A protein surface that mixes oily side chains with charged ones poses an awkward problem: a binder has to cover the former without stripping water from the latter and leaving them unpaired. The surface here belonged to the DNA-binding transcriptional repressor MarR from Oxobacter pfennigii, and the binder was an 86-residue miniprotein with three helices. Nothing was measured in the lab, so all structures and binding effects are computational predictions.

The target sequence: MDNTINLMSRINERANSFISDELNRHGVKDVSPSHGAVLMSLFRKDQLTMSEIAELVNRDRSTVTTSVNKLMDLGYLDTMKNSLDSRSTIVFLTKKGKELEPVFYQISQSLITVVYKNIGAEERKIFRDILQKIFANFS

The starting binder: SEEVEEAAEELREFYEFQREVIERRLRRRRRREAKTEEEEEEMKEKEERFLGYLDEYYADYLAELRRTGNPQVVGYFFLFFRFLLS

A model of the two together, with the target as the first chain:
Amino acid sequence: MDNTINLMSRINERANSFISDELNRHGVKDVSPSHGAVLMSLFRKDQLTMSEIAELVNRDRSTVTTSVNKLMDLGYLDTMKNSLDSRSTIVFLTKKGKELEPVFYQISQSLITVVYKNIGAEERKIFRDILQKIFANFS
Amino acid sequence: SEEVEEAAEELREFYEFQREVIERRLRRRRRREAKTEEEEEEMKEKEERFLGYLDEYYADYLAELRRTGNPQVVGYFFLFFRFLLS
């Protein structure tokens, strides 16, 4: 019998491990996916308030605060008082944090390379079309 | 260029797909957790703000792709969603 769904699950787990291993190779330890989302939102902007981060990553303010505090402990983020509204906290990347952006870029490229190693452009297109059809069957 | 437009189409197809997945996930959560009409409406409003931010981020990445001509922007955009949805 066909093991397609189980294989998809194993592939997803291997992709997660690959990203974690690549982060470790670049000296980036103890960064979870939720930390990654916070970091990547800040790569797009110089500064975001705690509330803006929470809206962007669709998480409670308290969950975001915990993630930001962890990333501050690792030296990637810092905070400052909002001069326009003293009740809000501005979150920004440190120099060390900004240096993560090219690492994340490299990891994204390495992942795509591994996935499609020895797979041609036409095979990739057909494969993606098949995946979309399978997805649609569950509508 | 032709390469850039192919990358832009890939970005659009990915975002449309992810947006549908996210909308379904949010709708399922709301059906499971909302106990009143007021709670349901509040959750819908929060969901729409979140989707609006994602629409802005998609537009920003598309603009960056077209400005720089760098198709690697597409894979970087994929990584963001992988972290976001974990």

In the starting model, the binder's third helix lay against a largely nonpolar patch around target M40 and F104. Its second helix ran past target R44, E55 and L56, and its first reached target R124 and F135. Each mutant was compared with the working design, meaning the best binder up to that point.

The first mutant combined E40A and N70D, and was predicted to be neutral. Binder position 40 had no lasting contact with the target as either residue. In the loop before the third helix, N70 had only grazed target Y105, whereas D70 formed a hydrogen bond with it. The new bond brought no evident net gain, and the starting binder remained the working design.

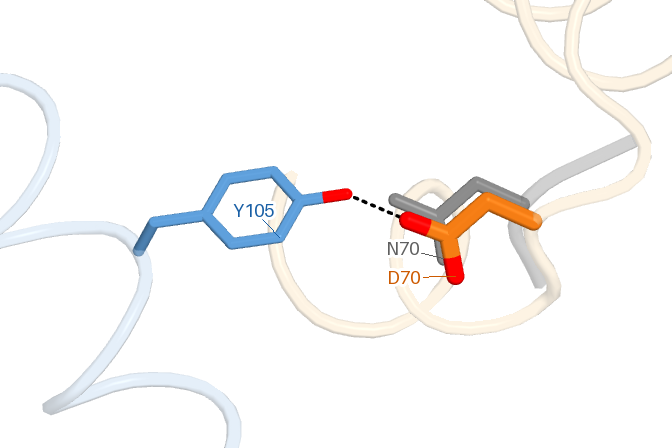
N70D beside target Y105, with the old side chain in gray, the new one in orange and the target's residues in blue. Each close-up shows one of several predicted models, with close polar atoms joined by dashes; the text goes by what most predictions agree on, which may be fewer bonds.

Y57K with Y76W was predicted to be strongly deleterious. Binder Y57 had rested against target R44 and L56 and hydrogen-bonded to the backbone of S41; lysine merely brushed M40 and S41. Tryptophan at 76 kept target Y105 but traded M40 and F104 for E101, and binder Y61 lost target R44. The larger ring may have fitted the nonpolar patch poorly, though either mutation could have done the damage.

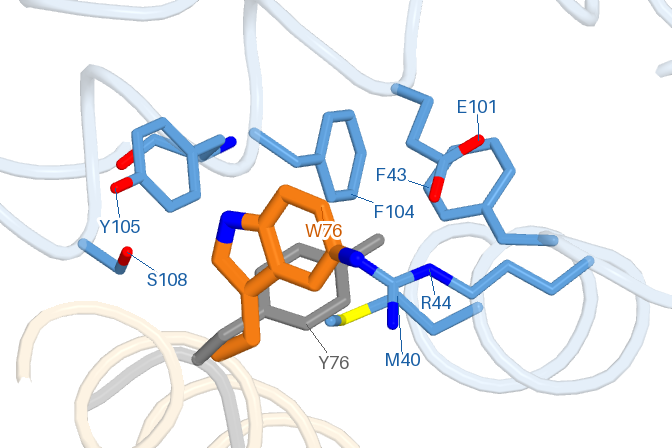
Y76W among target M40, E101, F104 and Y105.

A mutant carrying F17Y, Q72K and F80Q was inferior by the score. All three positions kept their target partners: F135 for Y17, Y105 and Q109 for K72, and M40 for Q80. K72 even added a backbone hydrogen bond to Q109. The contacts therefore did not explain the loss, although placing more polar groups against phenylalanine and methionine may have carried a cost in dehydration.

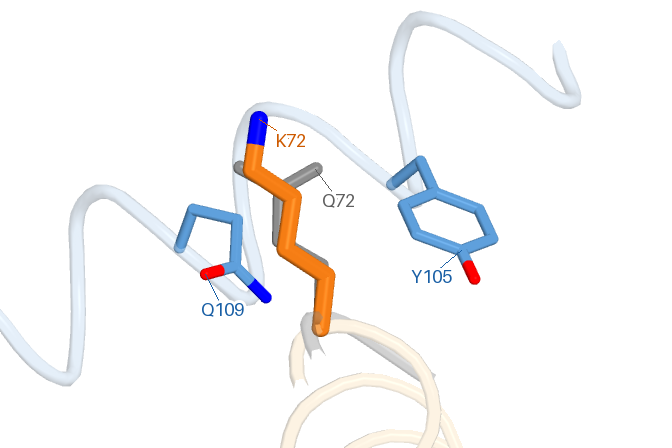
Q72K next to target Y105 and Q109.

For Y76W, F78Y and R82I together, the predicted effect was strongly negative. W76 again left target M40 and F104, and Y78, previously out of contact, only skimmed target I112. Binder R82 had hydrogen-bonded to target N12 and N16, which isoleucine cannot do with its side chain; I82 leaned on target I19 instead. A second large loss made tryptophan suspect, but the missing hydrogen bonds were also a plausible cause.

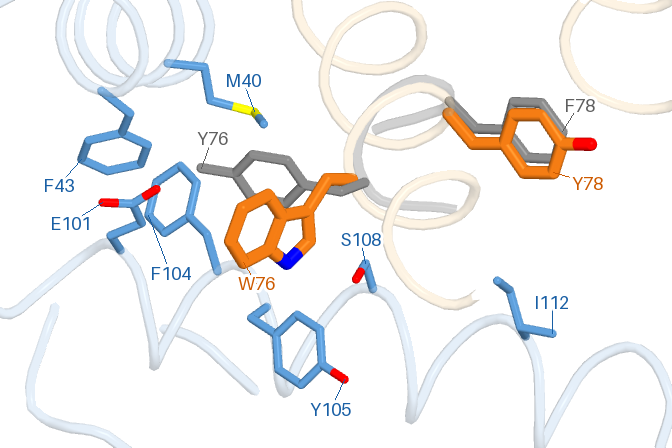
Y76W and F78Y with target M40, E101, F104, Y105 and I112.

The F83K and L84S mutant was predicted to bind far more weakly. Binder F83 had occupied a pocket lined by target I19, P33, G36, A37, M40 and F104, while L84 covered target V57. With lysine and serine in their place, the binder could not be positioned reliably, so there were no new contacts to interpret. Removing two neighboring hydrophobic groups probably deprived the third helix of its anchor.

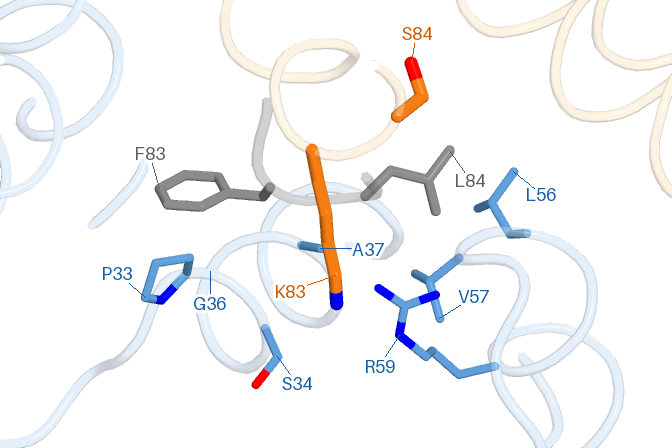
F83K and L84S shown with target P33, G36, A37 and V57.

F17V, Q72G and G75P were predicted to be beneficial in combination. Binder G75 had scarcely reached target S108 and I112, but proline settled against both, and binder Y76 gained S108 too. G72 gave up glutamine's packing with target Y105 and Q109 and made a backbone hydrogen bond to Q109, while V17 still met target F135. Proline is often tolerated near the start of a helix, where its ring may have filled a gap, though its contribution was not isolated. This mutant became the working design.

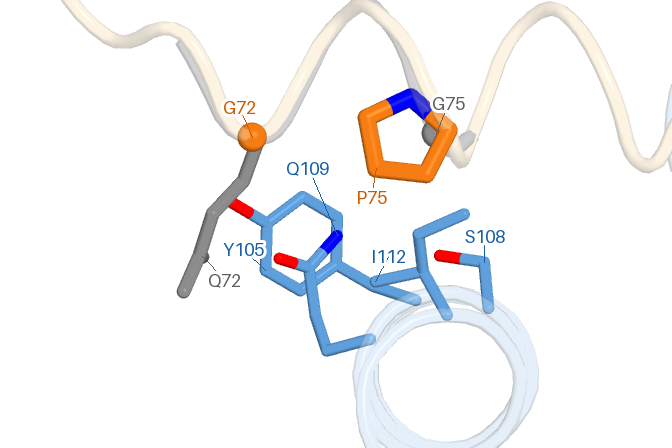
G75P and Q72G facing target Y105, S108, Q109 and I112.

L54V, D60E and Y76L left the score essentially unchanged and were not kept. Binder position 54 stayed out of the interface, and the acid at 60 switched its salt bridge from target R44 to K45. Binder Y57 and E64 also lost R44. Leucine at 76 let go of target S108 but, unlike tryptophan, preserved M40, F104 and Y105, suggesting that fit mattered more here than aromaticity.

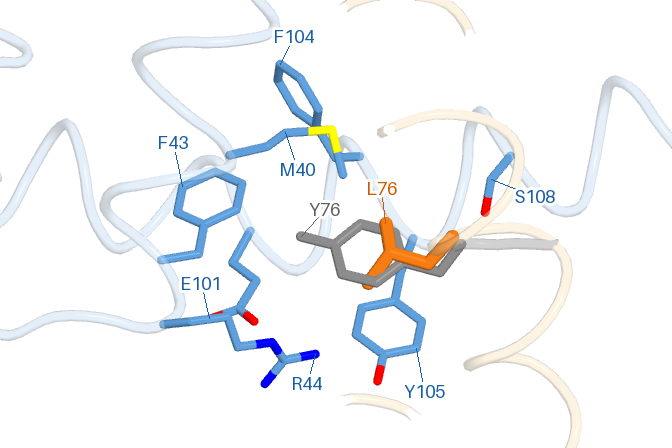
Y76L among target M40, F104, Y105 and S108.

Y61S paired with N70D was superior by the score, and both mutations entered the working design. The contacts offered little explanation. Serine gave up the tyrosine's contact with target R44, binder E64 lost its salt bridge to that arginine, and binder Y76 lost target S108. Position 70 hydrogen-bonded to target Y105 both before and after. Aspartate might have been the better acceptor, but it had appeared earlier in a neutral mutant, so neither mutation could claim the gain alone.

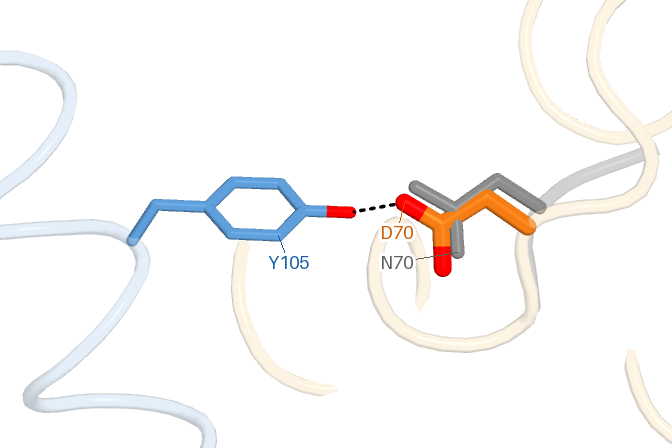
N70D and its target neighbor Y105.

E20M with F83T was predicted to bind more weakly. Methionine made closer contact with target F135 than the glutamate had. Threonine at 83 touched target G36 and A37 and hydrogen-bonded to the A37 backbone, but no longer reached I19, P33, M40 or F104. The likely reading was that a small polar residue left too much of the pocket empty.

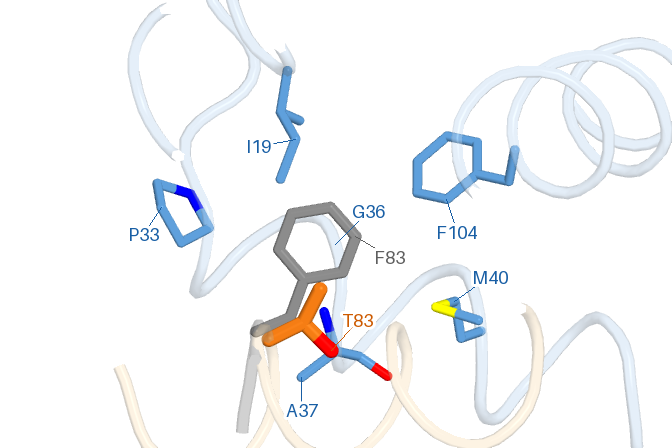
F83T at the pocket formed by target I19, P33, G36, A37, M40 and F104.

The predicted effect of E13D, F50V and E56R was neutral, so the working design stood. Shortening binder E13 cost a salt bridge to target R128 and a hydrogen bond to Q132, and R56 gave up the salt bridge to target K45. V50 stayed on target L56, exchanging N58 for E55. New contacts from binder L26 and R29 to target N58 may have compensated, or the lost pairs may have been worth little.

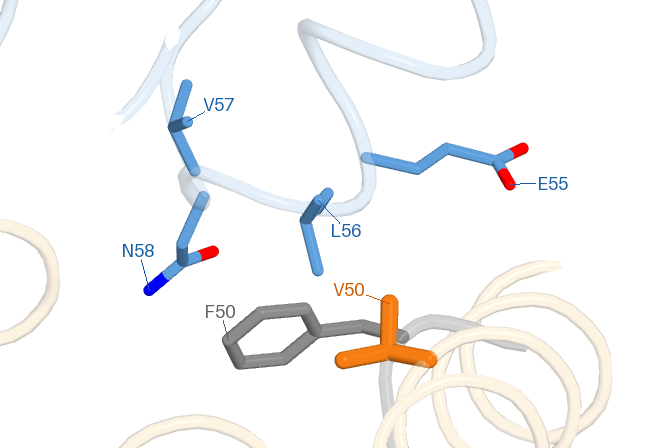
F50V alongside target E55, L56 and N58.

E10R, R49E and E56D proved strongly deleterious in the prediction. Binder E10 had paired with target R124 and R128, and binder R49 with target E55. The reversals put positive beside positive at R124 and negative beside negative at E55, while D56 lost target K45. The binder shifted, and its E13, V17 and D60 also lost contacts. Repulsion at two separate places was a reasonable explanation.

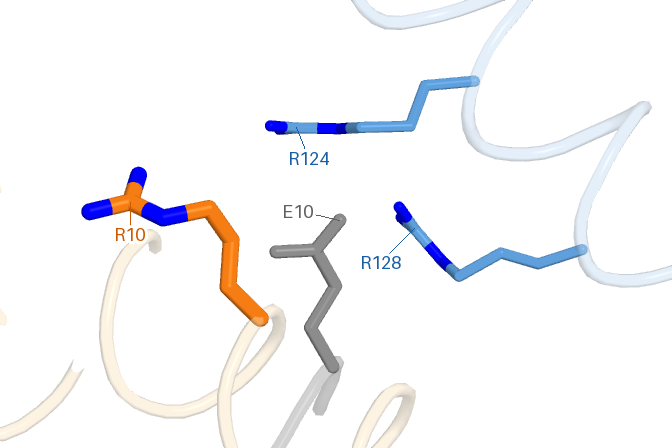
E10R near target R124 and R128.

With E10A and R49E, the mutant was inferior by the score. Alanine abandoned both salt bridges and made only glancing contact with target R128, while E49 again sat near the like-charged target E55. The loss was smaller than in the previous mutant, consistent with an uncharged residue at 10 being less disruptive than a repelling one, although the two mutants also differed at 56.

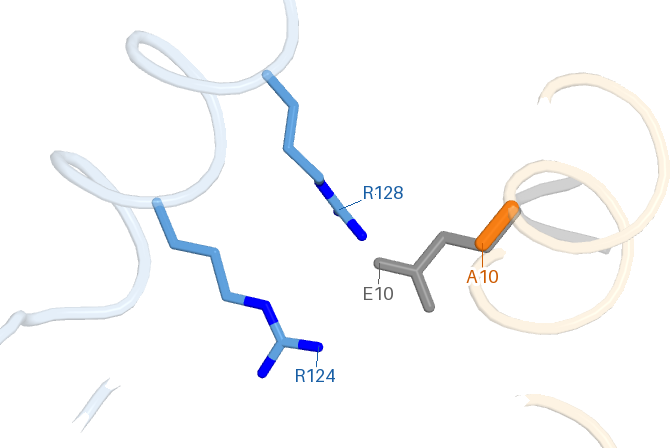
E10A with target R124 and R128.

R49H, F50S and F80K gave a negative predicted effect. Histidine lost the salt bridge to target E55, and serine replaced packing against target L56 and N58 with a hydrogen bond to the E55 backbone. K80 still lay against target M40, but brought a charge to a nonpolar neighbor, and binder F83 lost target I19. Since valine at 50 had been tolerated, reduced hydrophobic coverage was one plausible cause.

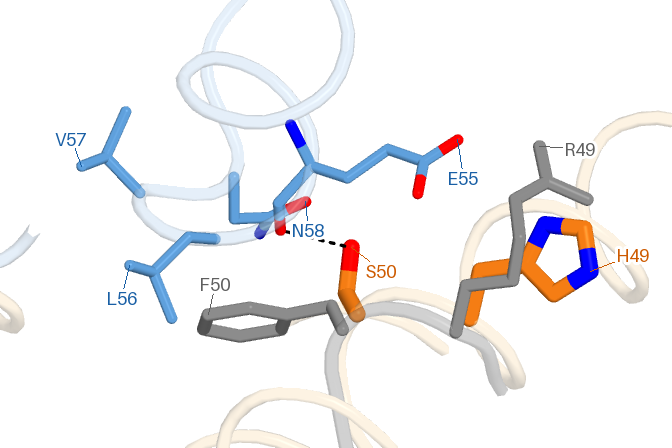
F50S and R49H beside target E55, L56 and N58.

The pair F80H and F83D was predicted to bind much more weakly. H80 retained target M40, but D83 reached only target P33, G36 and A37, losing I19, M40 and F104. Burying a carboxylate without a partner charge is costly, which probably contributed. Like lysine and threonine, aspartate lacked the broad nonpolar face that phenylalanine offered this pocket.

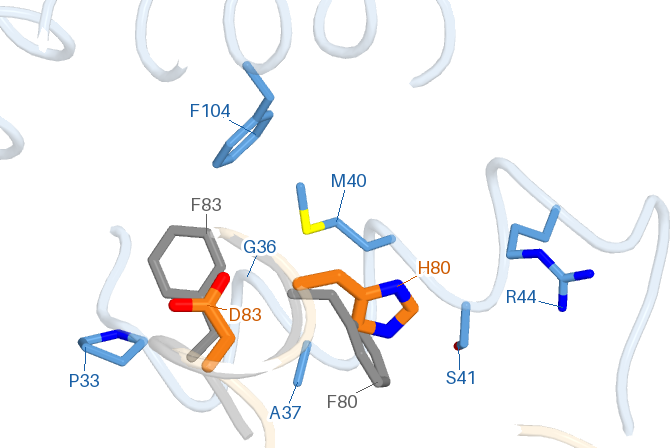
F83D and F80H with target P33, G36, A37, M40 and F104.

R49N and R82K were together predicted to be neutral, and were not carried forward. N49 lost the salt bridge to target E55 but introduced no repulsion. K82 preserved the hydrogen bonds to target N12 and N16 and laid its chain against A15 and I19. This suggested that a long hydrogen-bond donor sufficed at 82, and that the salt bridge at 49 could be spared, at least in this combination.

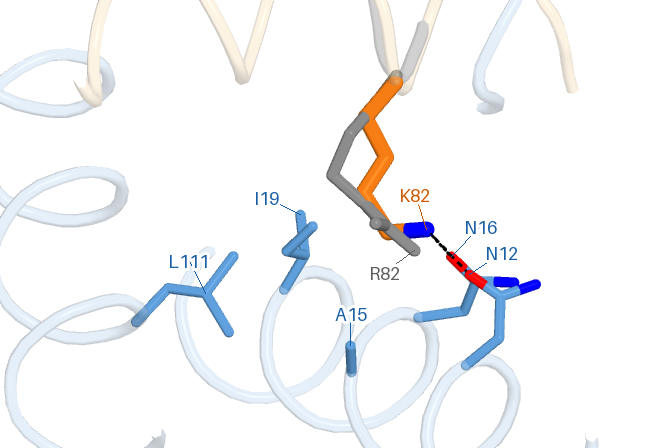
R82K among target N12, A15, N16 and I19.

A mutant with E56I, D70N and L84R was far inferior by the score. I56 lost the salt bridge to target K45, and N70 kept the hydrogen bond to target Y105. R84 remained against target V57 and hydrogen-bonded to its backbone, but brought a positive charge close to target R59. That repulsion was the leading suspect, since the K45 pair had been lost before without a net penalty and asparagine at 70 belonged to earlier working designs.

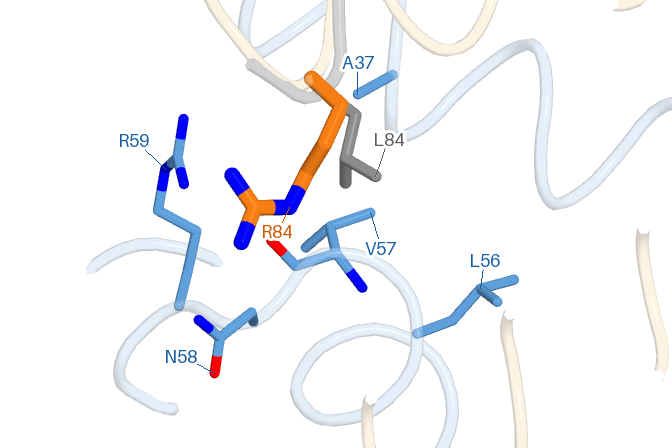
L84R close to target V57 and R59.

E10D, L26F and Y76L were predicted to be deleterious as a set. F26, like the leucine before it, hardly touched target N58, and L76 retained target M40, F104 and Y105. Aspartate at 10 kept the negative charge yet lost both target R124 and R128, and binder E13 lost target Q132. Because Y76L had earlier been part of a neutral mutant, the shorter reach of D10 seemed the likeliest cause.

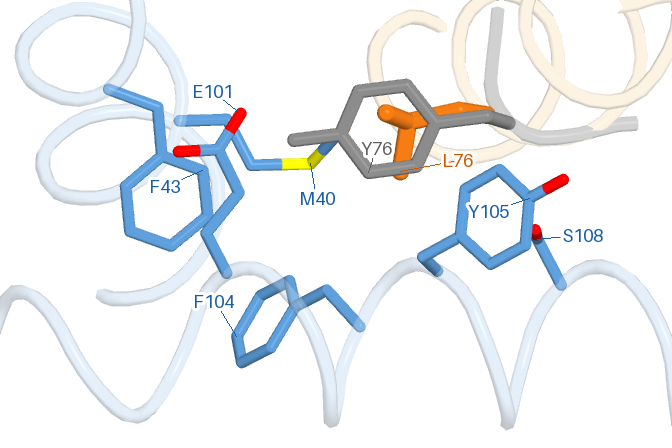
Y76L against target M40, F104 and Y105.

The best design overall carried F17V, Y61S, N70D, Q72G and G75P. It was superior to the starting binder by the score, and its interface was predicted with confidence.

Its sequence: SEEVEEAAEELREFYEVQREVIERRLRRRRRREAKTEEEEEEMKEKEERFLGYLDEYYADSLAELRRTGDPGVVPYFFLFFRFLLS

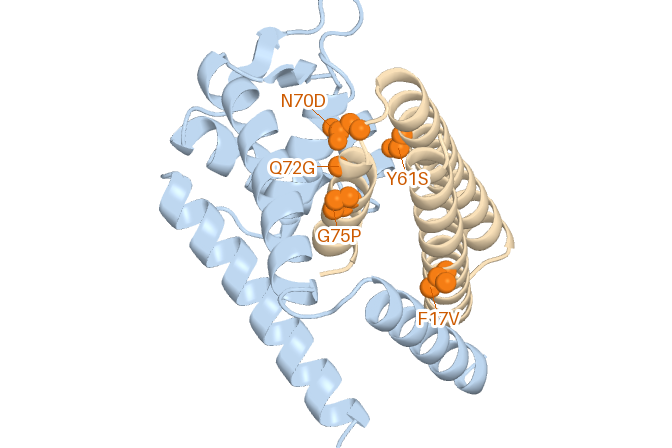
The final complex, with the target in pale blue, the binder in pale orange and the side chains that differ from the start as orange spheres.

For this target, the predictions favor a hydrophobic third helix: phenylalanine at binder position 83 to fill the pocket, L84 over target V57, and L79 and F80 against target M40. Position 76 suits tyrosine, or perhaps leucine, in contact with target M40, F104 and Y105. The best design also had P75 against target S108 and I112, along with G72, D70, S61 and V17, though these were supported only in combination.

Around that core, the predictions favor a glutamate at binder position 10 to reach target R124 and R128, arginine or lysine at 82 for target N12 and N16, and a nonpolar residue at 50 over target L56. They argue against tryptophan at 76, polar or charged replacements at 80, 83 and 84, and like charges facing target E55, R59 or R124.